# Fitting an antibody Fv to a Chryseolinea helix-turn-helix

A surface rich in charged and polar side chains is awkward to bind, because every group that an antibody covers gives up water and needs something in return. The site on this target, a helix-turn-helix protein from Chryseolinea, posed that problem across several helices and the loops beside them.

Target sequence: MTQNTKQRNLKKLAAFGNNLQRIRIEKGISQEDLADRANVAFSTINKVENGHLNTGVCTVFDLARALKVSPKDLFDF

Starting Fv: VH: EVKLVESGGGLVKPGGSLKLSCTASGITIDEYMMSWVRQIPEKRLEWVASISTEGSIYYPDSVKGRFTISRDNVRNILYLQMSSLRSEDTALYYCARLIADSYWGQGTLVTVSS VL: DIVMTQAAFSNPVTLGTSASISCRSTKSLHQNNGNDQLYWYLQKPGQSPQLLIYQVSYRASGVPDRFSSSGSGTDFTLRISRVEAEDVGVYYCAQLDDQLYTFGGGTKLEIK

Here is the predicted structure of the unmutated complex.
Amino acid sequence: MTQNTKQRNLKKLAAFGNNLQRIRIEKGISQEDLADRANVAFSTINKVENGHLNTGVCTVFDLARALKVSPKDLFDF
Amino acid sequence: EVKLVESGGGLVKPGGSLKLSCTASGITIDEYMMSWVRQIPEKRLEWVASISTEGSIYYPDSVKGRFTISRDNVRNILYLQMSSLRSEDTALYYCARLIADSYWGQGTLVTVSS
Amino acid sequence: DIVMTQAAFSNPVTLGTSASISCRSTKSLHQNNGNDQLYWYLQKPGQSPQLLIYQVSYRASGVPDRFSSSGSGTDFTLRISRVEAEDVGVYYCAQLDDQLYTFGGGTKLEIK
Repeated sequence: MTQNTKQRNLKKLAAFGNNLQRIRIEKGISQEDLADRANVAFSTINKVENGHLNTGVCTVFDLARALKVSPKDLFDF
Repeated sequence: EVKLVESGGGLVKPGGSLKLSCTASGITIDEYMMSWVRQIPEKRLEWVASISTEGSIYYPDSVKGRFTISRDNVRNILYLQMSSLRSEDTALYYCARLIADSYWGQGTLVTVSS
Repeated sequence: DIVMTQAAFSNPVTLGTSASISCRSTKSLHQNNGNDQLYWYLQKPGQSPQLLIYQVSYRASGVPDRFSSSGSGTDFTLRISRVEAEDVGVYYCAQLDDQLYTFGGGTKLEIK
């Protein structure tokens, strides 16, 4: 019930964070530079990549813009 | 076939400057993170510069302020401008894409000696 | 900051047997997302380095399955099963921390 939902959400957050980090690293962009380009705090990038933050959809669009990828590429996992 | 060819190495005195070039074919260098890595013969590899797809630039402390990575996207050439050269900068300098699909040139030798 | 340590020579191996090469980091490479940034490169005699392993355990394109790698935290191992003469060279581990790369000193694989 709530326990099962929490476990599924943690897995999704980890998968999203892994995919975001893969894309960022392949483009050669640091977490600090991505944060600057996306106009978010450095800690936001760090937490999202490590699966510790359930960020909002607007932030996801800002990340896609900053990385110059389609928003759907961030969910290709 | 991907091909990276470095040039511009040579003998230079301490305190001098040198500009290395890496001509790329089979890949478009602004689509990938591109790097310079150096190697003293039979010694460790040392990363010295990277440029991201968007043009963000990164250096280790050992070369920061002395080396500048850049690229010409029209000619598909990666550059390394080296200044204030020291004897410890003597090495074989590789142009490379380090990760994902990795490609390395053959290297160009820089010798810093009086 | 981060130092990657390797022995300069492997124990010599007989062709067709297994070899192991160790790599140690002064800082843990663990990430909660599973994307630990540990890489292995091979430099064969007279050649430029080539990527073998990325993210601890994934083989790069075209790398035979007799190459494998494992480890976590600070300790990592490259294993080569059924060593062949073409495997001779220097094996470098490398780590990536926020776009800053550090290579180990390299381990030379020796054949008996």

Nothing here was measured: the structures were predicted, and every binding outcome was inferred from them. At each step, a script made one or two changes to the parent, meaning the best design so far. Binder residues carry HC (heavy chain) or LC (light chain), and residues without a prefix belong to the target. Numbering is sequential along each chain.

## Step 1: HC S52→T / LC G34→R

This pair was predicted to weaken binding severely, and it was discarded. In the parent, HC S52 in CDR-H2 rested against G28 in a target loop, while LC G34 in CDR-L1 grazed N18. The variant could not be placed reliably on the target, so there were no contacts to show whether the branched threonine, the bulky arginine or both were responsible.

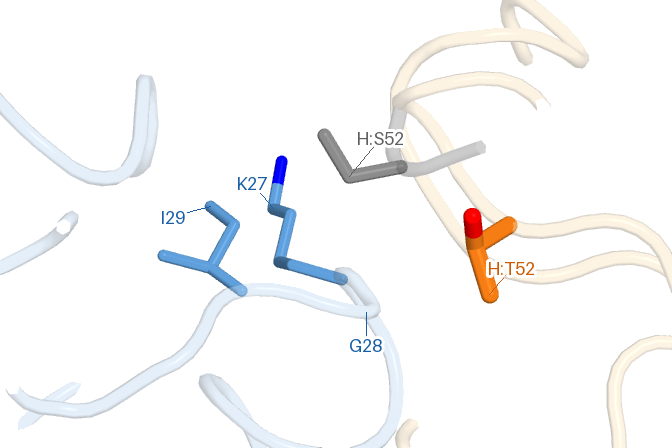
HC S52→T near K27, G28 and I29, with the old side chain in gray, the new one in orange and target residues in blue. Only one of the repeated predictions is pictured each time, with dashes for its possible hydrogen bonds; the discussion ignores those that don't recur across predictions.

## Step 2: HC S52→N / HC A100→S

The variant outperformed the start in silico and became the parent. HC N52 stayed against G28 and added a hydrogen bond to its backbone. In CDR-H3, HC A100 had only brushed E26, whereas serine hydrogen-bonded to it and lay against R22. These gains presumably outweighed the contacts lost by HC E54 and LC N33, though neither change can be credited alone.

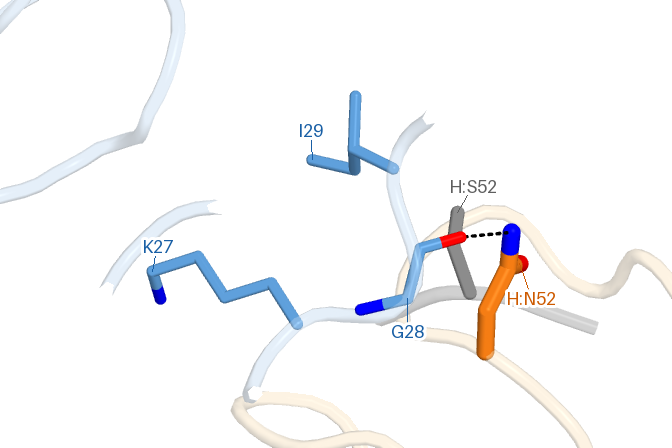
HC S52→N beside target K27, G28 and I29.

## Step 3: LC Q99→Y

The modelled interaction got weaker, so glutamine stayed. LC Q99 in CDR-L3 had leaned on G28. Tyrosine did too, while also reaching S30 and hydrogen-bonding to the backbone of I29 and S30. Elsewhere, LC N33 traded a backbone hydrogen bond with N50 for one with Q31. The richer contacts did not explain the decline.

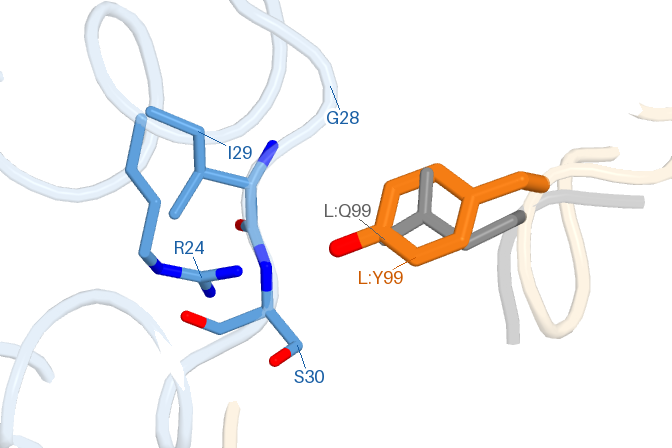
LC Q99→Y with target R24, G28, I29 and S30.

## Step 4: HC N52→E

The calculation strongly disfavored this change, and the parent stood. Asparagine had hydrogen-bonded to the G28 backbone, but glutamate gave no dependable model of the complex. A longer, charged side chain with no hydrogen to donate was probably a poor match for that loop.

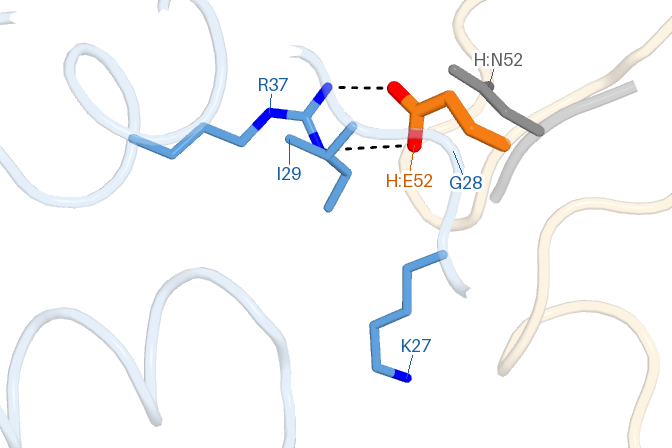
HC N52→E with target K27, G28, I29 and R37.

## Step 5: HC T53→N / HC I99→W

Together these changes were predicted to be very harmful, and neither was kept. HC T53 had held K27 through hydrogen bonds and packing, and HC I99 had made a hydrophobic contact with I25. No trustworthy binding geometry emerged afterward. Tryptophan may have been too large beside the helix, but its effect could not be separated from the asparagine's.

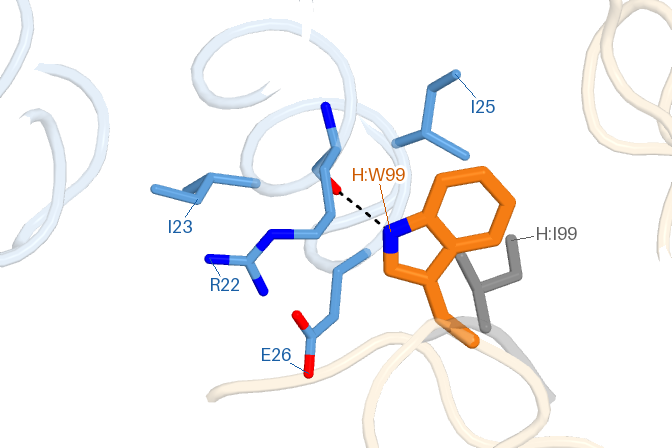
HC I99→W with target R22, I23, I25 and E26.

## Step 6: LC Q99→S

Predicted binding stayed about the same, and the parent was retained. Serine only skimmed G28, where glutamine had packed, and LC Q55 picked up a contact with Q21. The glutamine's contact therefore seemed to be either modest in value or easily offset.

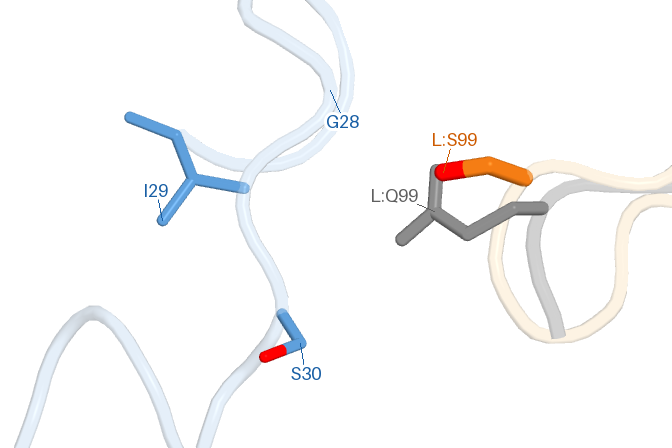
LC Q99→S beside target G28, I29 and S30.

## Step 7: HC T53→F

Phenylalanine was predicted to strengthen binding and was carried forward. It gave up threonine's side-chain hydrogen bond to the K27 backbone but kept the bond between the two backbones. Its packing extended from K27 to I29, L67 and K68, whose aliphatic portions likely offered the ring a nonpolar patch. LC N33 also shifted from N50 toward Q31.

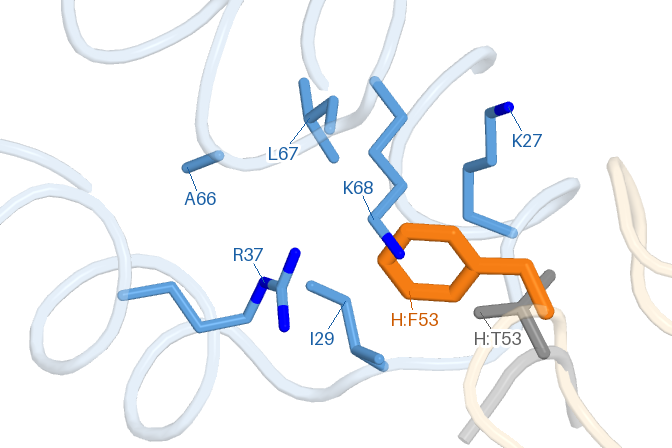
HC T53→F among target K27, I29, R37, L67 and K68.

## Step 8: LC Y58→F

The modelled interaction got stronger, making this the new parent. LC Y58 in CDR-L2 had both touched N18 and hydrogen-bonded to it, and phenylalanine kept only the packing. Meanwhile, HC S100 gained a hydrogen bond to R22, and HC S100 and HC D101 both gained backbone hydrogen bonds to E26. Removing the hydroxyl may have let the Fv settle in a way that suited CDR-H3.

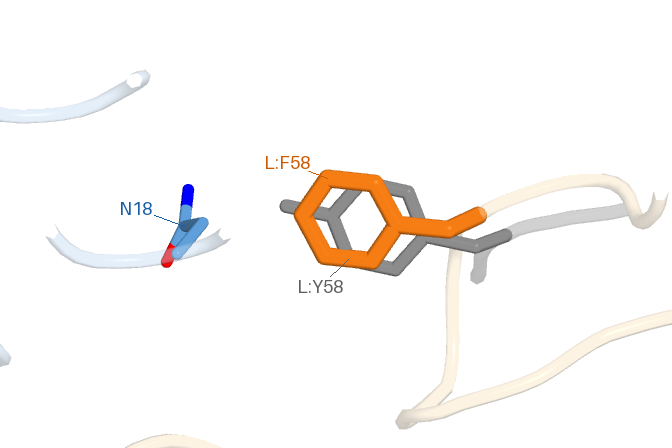
LC Y58→F next to target N18.

## Step 9: LC N33→H

This change was predicted to be harmless but brought no clear gain, so it was not adopted. Histidine stayed against Q31 without the backbone hydrogen bonds that LC N33 had made to Q21 and Q31. Those bonds apparently contributed little on balance.

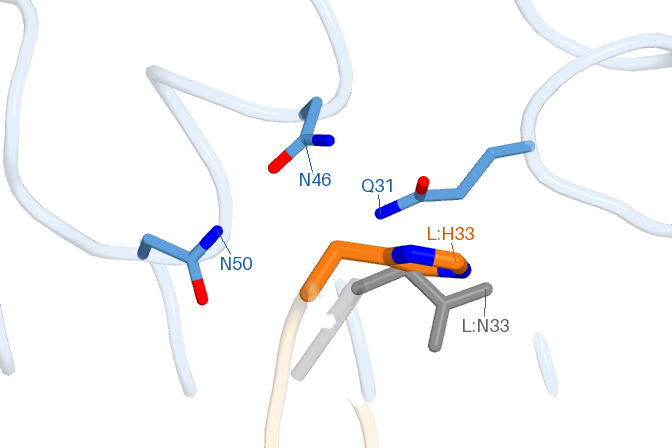
LC N33→H with target Q31, N46 and N50.

## Step 10: HC N52→D

Aspartate underperformed in silico and was dropped. It still lay against G28, but the hydrogen bond to that backbone disappeared. HC S100 also lost hydrogen bonds to R22 and E26, and LC Q99 lost its packing against G28. Aspartate has nearly the shape of asparagine, which suggested that the amide's donor group, its neutrality or both mattered.

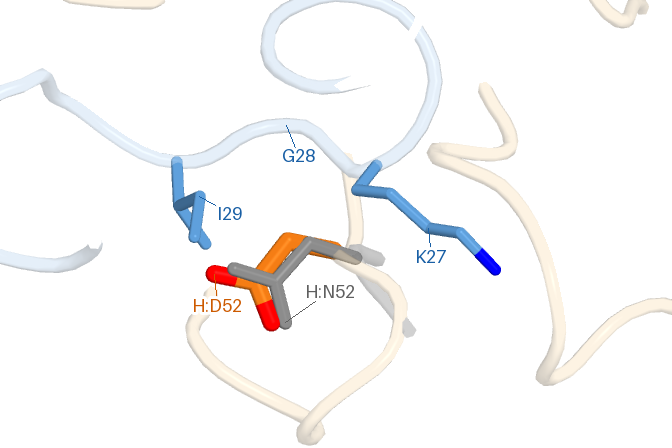
HC N52→D beside target K27, G28 and I29.

## Step 11: HC D101→S

The calculation was essentially indifferent, and the parent remained. HC D101 had placed a negative charge near E26 while bonding to it through the binder's backbone. Serine removed the like-charge pairing and preserved the bond, so the repulsion had probably cost little.

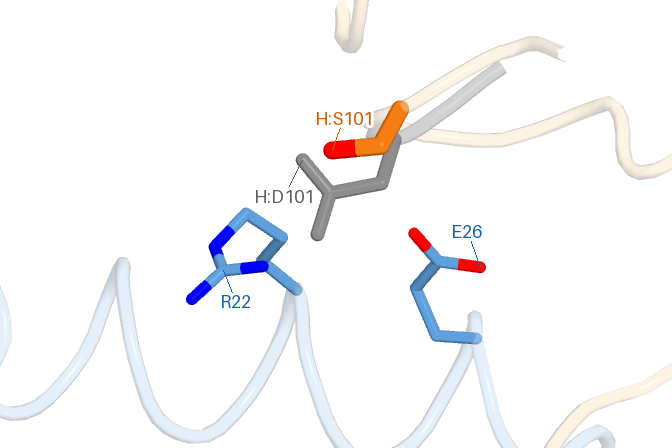
HC D101→S near target R22 and E26.

## Step 12: HC F53→Q / LC Q99→Y

The modelled interaction got much weaker, and both changes were rejected. HC Q53 still held K27 and formed hydrogen bonds to R37 and the L67 backbone, but it lost the ring's packing against I29, R37, L67 and K68. LC Y99 added contacts with S30, and HC S100 lost its backbone bond to E26. The tyrosine had already been disfavored in step 3, so the missing ring may have been only part of the cost.

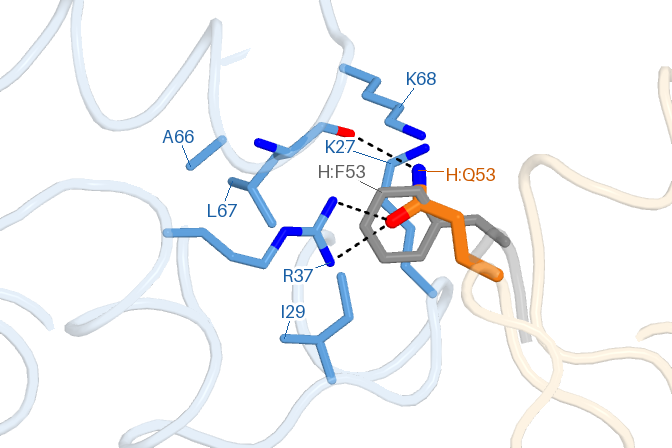
HC F53→Q among target K27, I29, R37, L67 and K68.

## Step 13: HC S100→G / LC N35→F

This pair was predicted to weaken binding and was set aside. HC S100 had hydrogen-bonded to R22 and E26, and LC N35 to N18 and Q21. Their replacements made only glancing contact with E26 and Q21, respectively, and HC D101 lost its bond to E26. Stripping polar partners from this helix was the likely cause, with each change's share unknown.

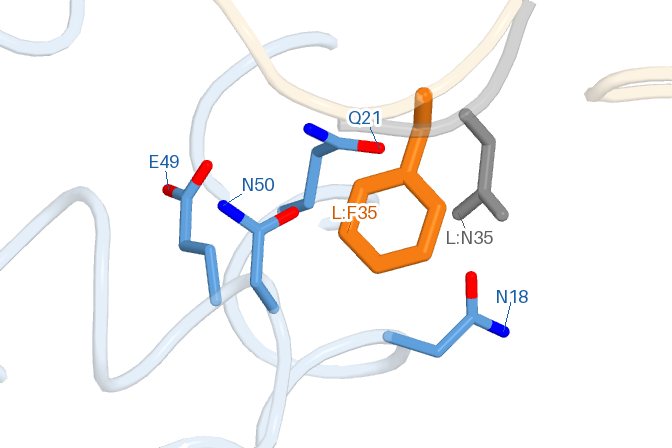
LC N35→F with target N18, Q21, E49 and N50.

## Step 14: HC F53→S

Serine was disfavored by the calculation, so phenylalanine stayed. Like the original threonine, it hydrogen-bonded to the K27 backbone and packed only against K27. Several CDR-H3 hydrogen bonds to R22 and E26 went too, and new contacts from HC E54 and LC Q99 evidently did not compensate. This single change supported the idea that the ring's broad packing mattered.

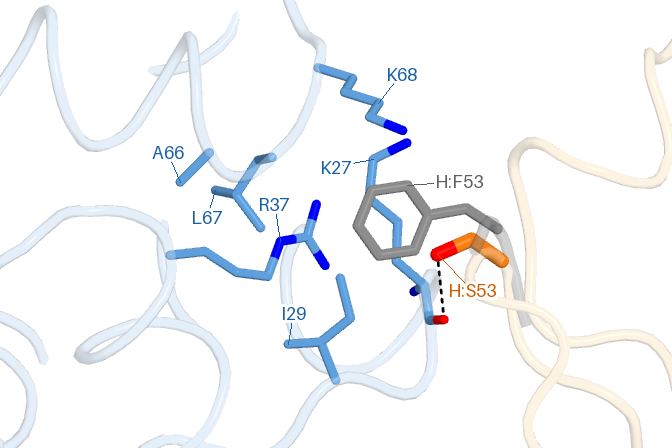
HC F53→S among target K27, I29, R37, L67 and K68.

## Step 15: HC E54→M

Methionine performed about as well as the parent in silico and was not taken forward. HC E54 had formed a salt bridge with R37 while sitting close to the like-charged D33. Methionine instead lay against I29 and R37. Giving up both an attraction and a repulsion for some packing appeared to be an even trade.

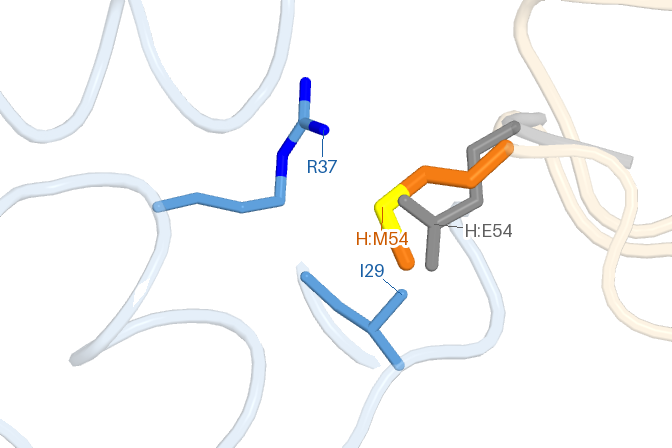
HC E54→M near target I29 and R37.

## Step 16: HC N52→K / HC Y58→Q

The pair underperformed by a wide margin in silico, leaving the parent in place. Lysine touched G28 without asparagine's hydrogen bond. HC Y58 had only grazed G28, and glutamine found no stable contact. The HC E54 salt bridge, the HC S100 backbone bond to E26 and the LC Q99 packing were also lost. Lysine's length and charge plausibly disturbed the fit, although the second change may have contributed.

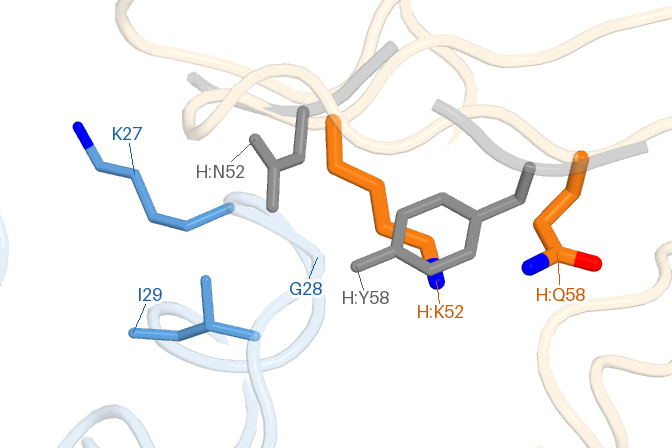
HC N52→K / HC Y58→Q with target K27, G28 and I29.

## The resulting design and what the predictions favored

The best design came from step 8 and carried HC S52→N / HC T53→F / HC A100→S / LC Y58→F. It far outperformed the start in silico, and its interface was predicted with confidence.

Final Fv: VH: EVKLVESGGGLVKPGGSLKLSCTASGITIDEYMMSWVRQIPEKRLEWVASINFEGSIYYPDSVKGRFTISRDNVRNILYLQMSSLRSEDTALYYCARLISDSYWGQGTLVTVSS VL: DIVMTQAAFSNPVTLGTSASISCRSTKSLHQNNGNDQLYWYLQKPGQSPQLLIYQVSFRASGVPDRFSSSGSGTDFTLRISRVEAEDVGVYYCAQLDDQLYTFGGGTKLEIK

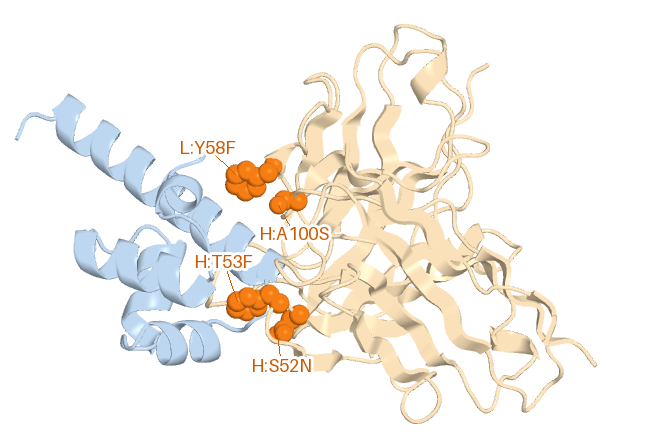
The final complex, with the target in pale blue, the binder in pale orange and side chains that differ from the start as orange spheres.

In CDR-H2, the predictions favored a short, neutral amide at HC 52, able to hydrogen-bond to the G28 backbone. Next door at HC 53, they favored an aromatic ring spanning K27, I29, R37, L67 and K68, with the backbone bond to K27 intact.

Along the target's N18 to E26 stretch of helix, the preferred design used small polar side chains: HC S100 for R22 and E26, and LC N35 for N18 and Q21. Both positions were varied only in pairs, so that evidence was less direct. At LC 58, phenylalanine was favored over tyrosine. HC I99 against I25 and a salt bridge from HC R97 to E26 also featured in the model, though neither was tested alone.

LC N33, LC Q99, HC E54 and HC D101 each tolerated a replacement without predicted gain. The calculations argued against acidic residues at HC 52 (and probably lysine), against exchanging the HC 53 ring for a polar side chain, and against tyrosine at LC 99, even though it added hydrogen bonds.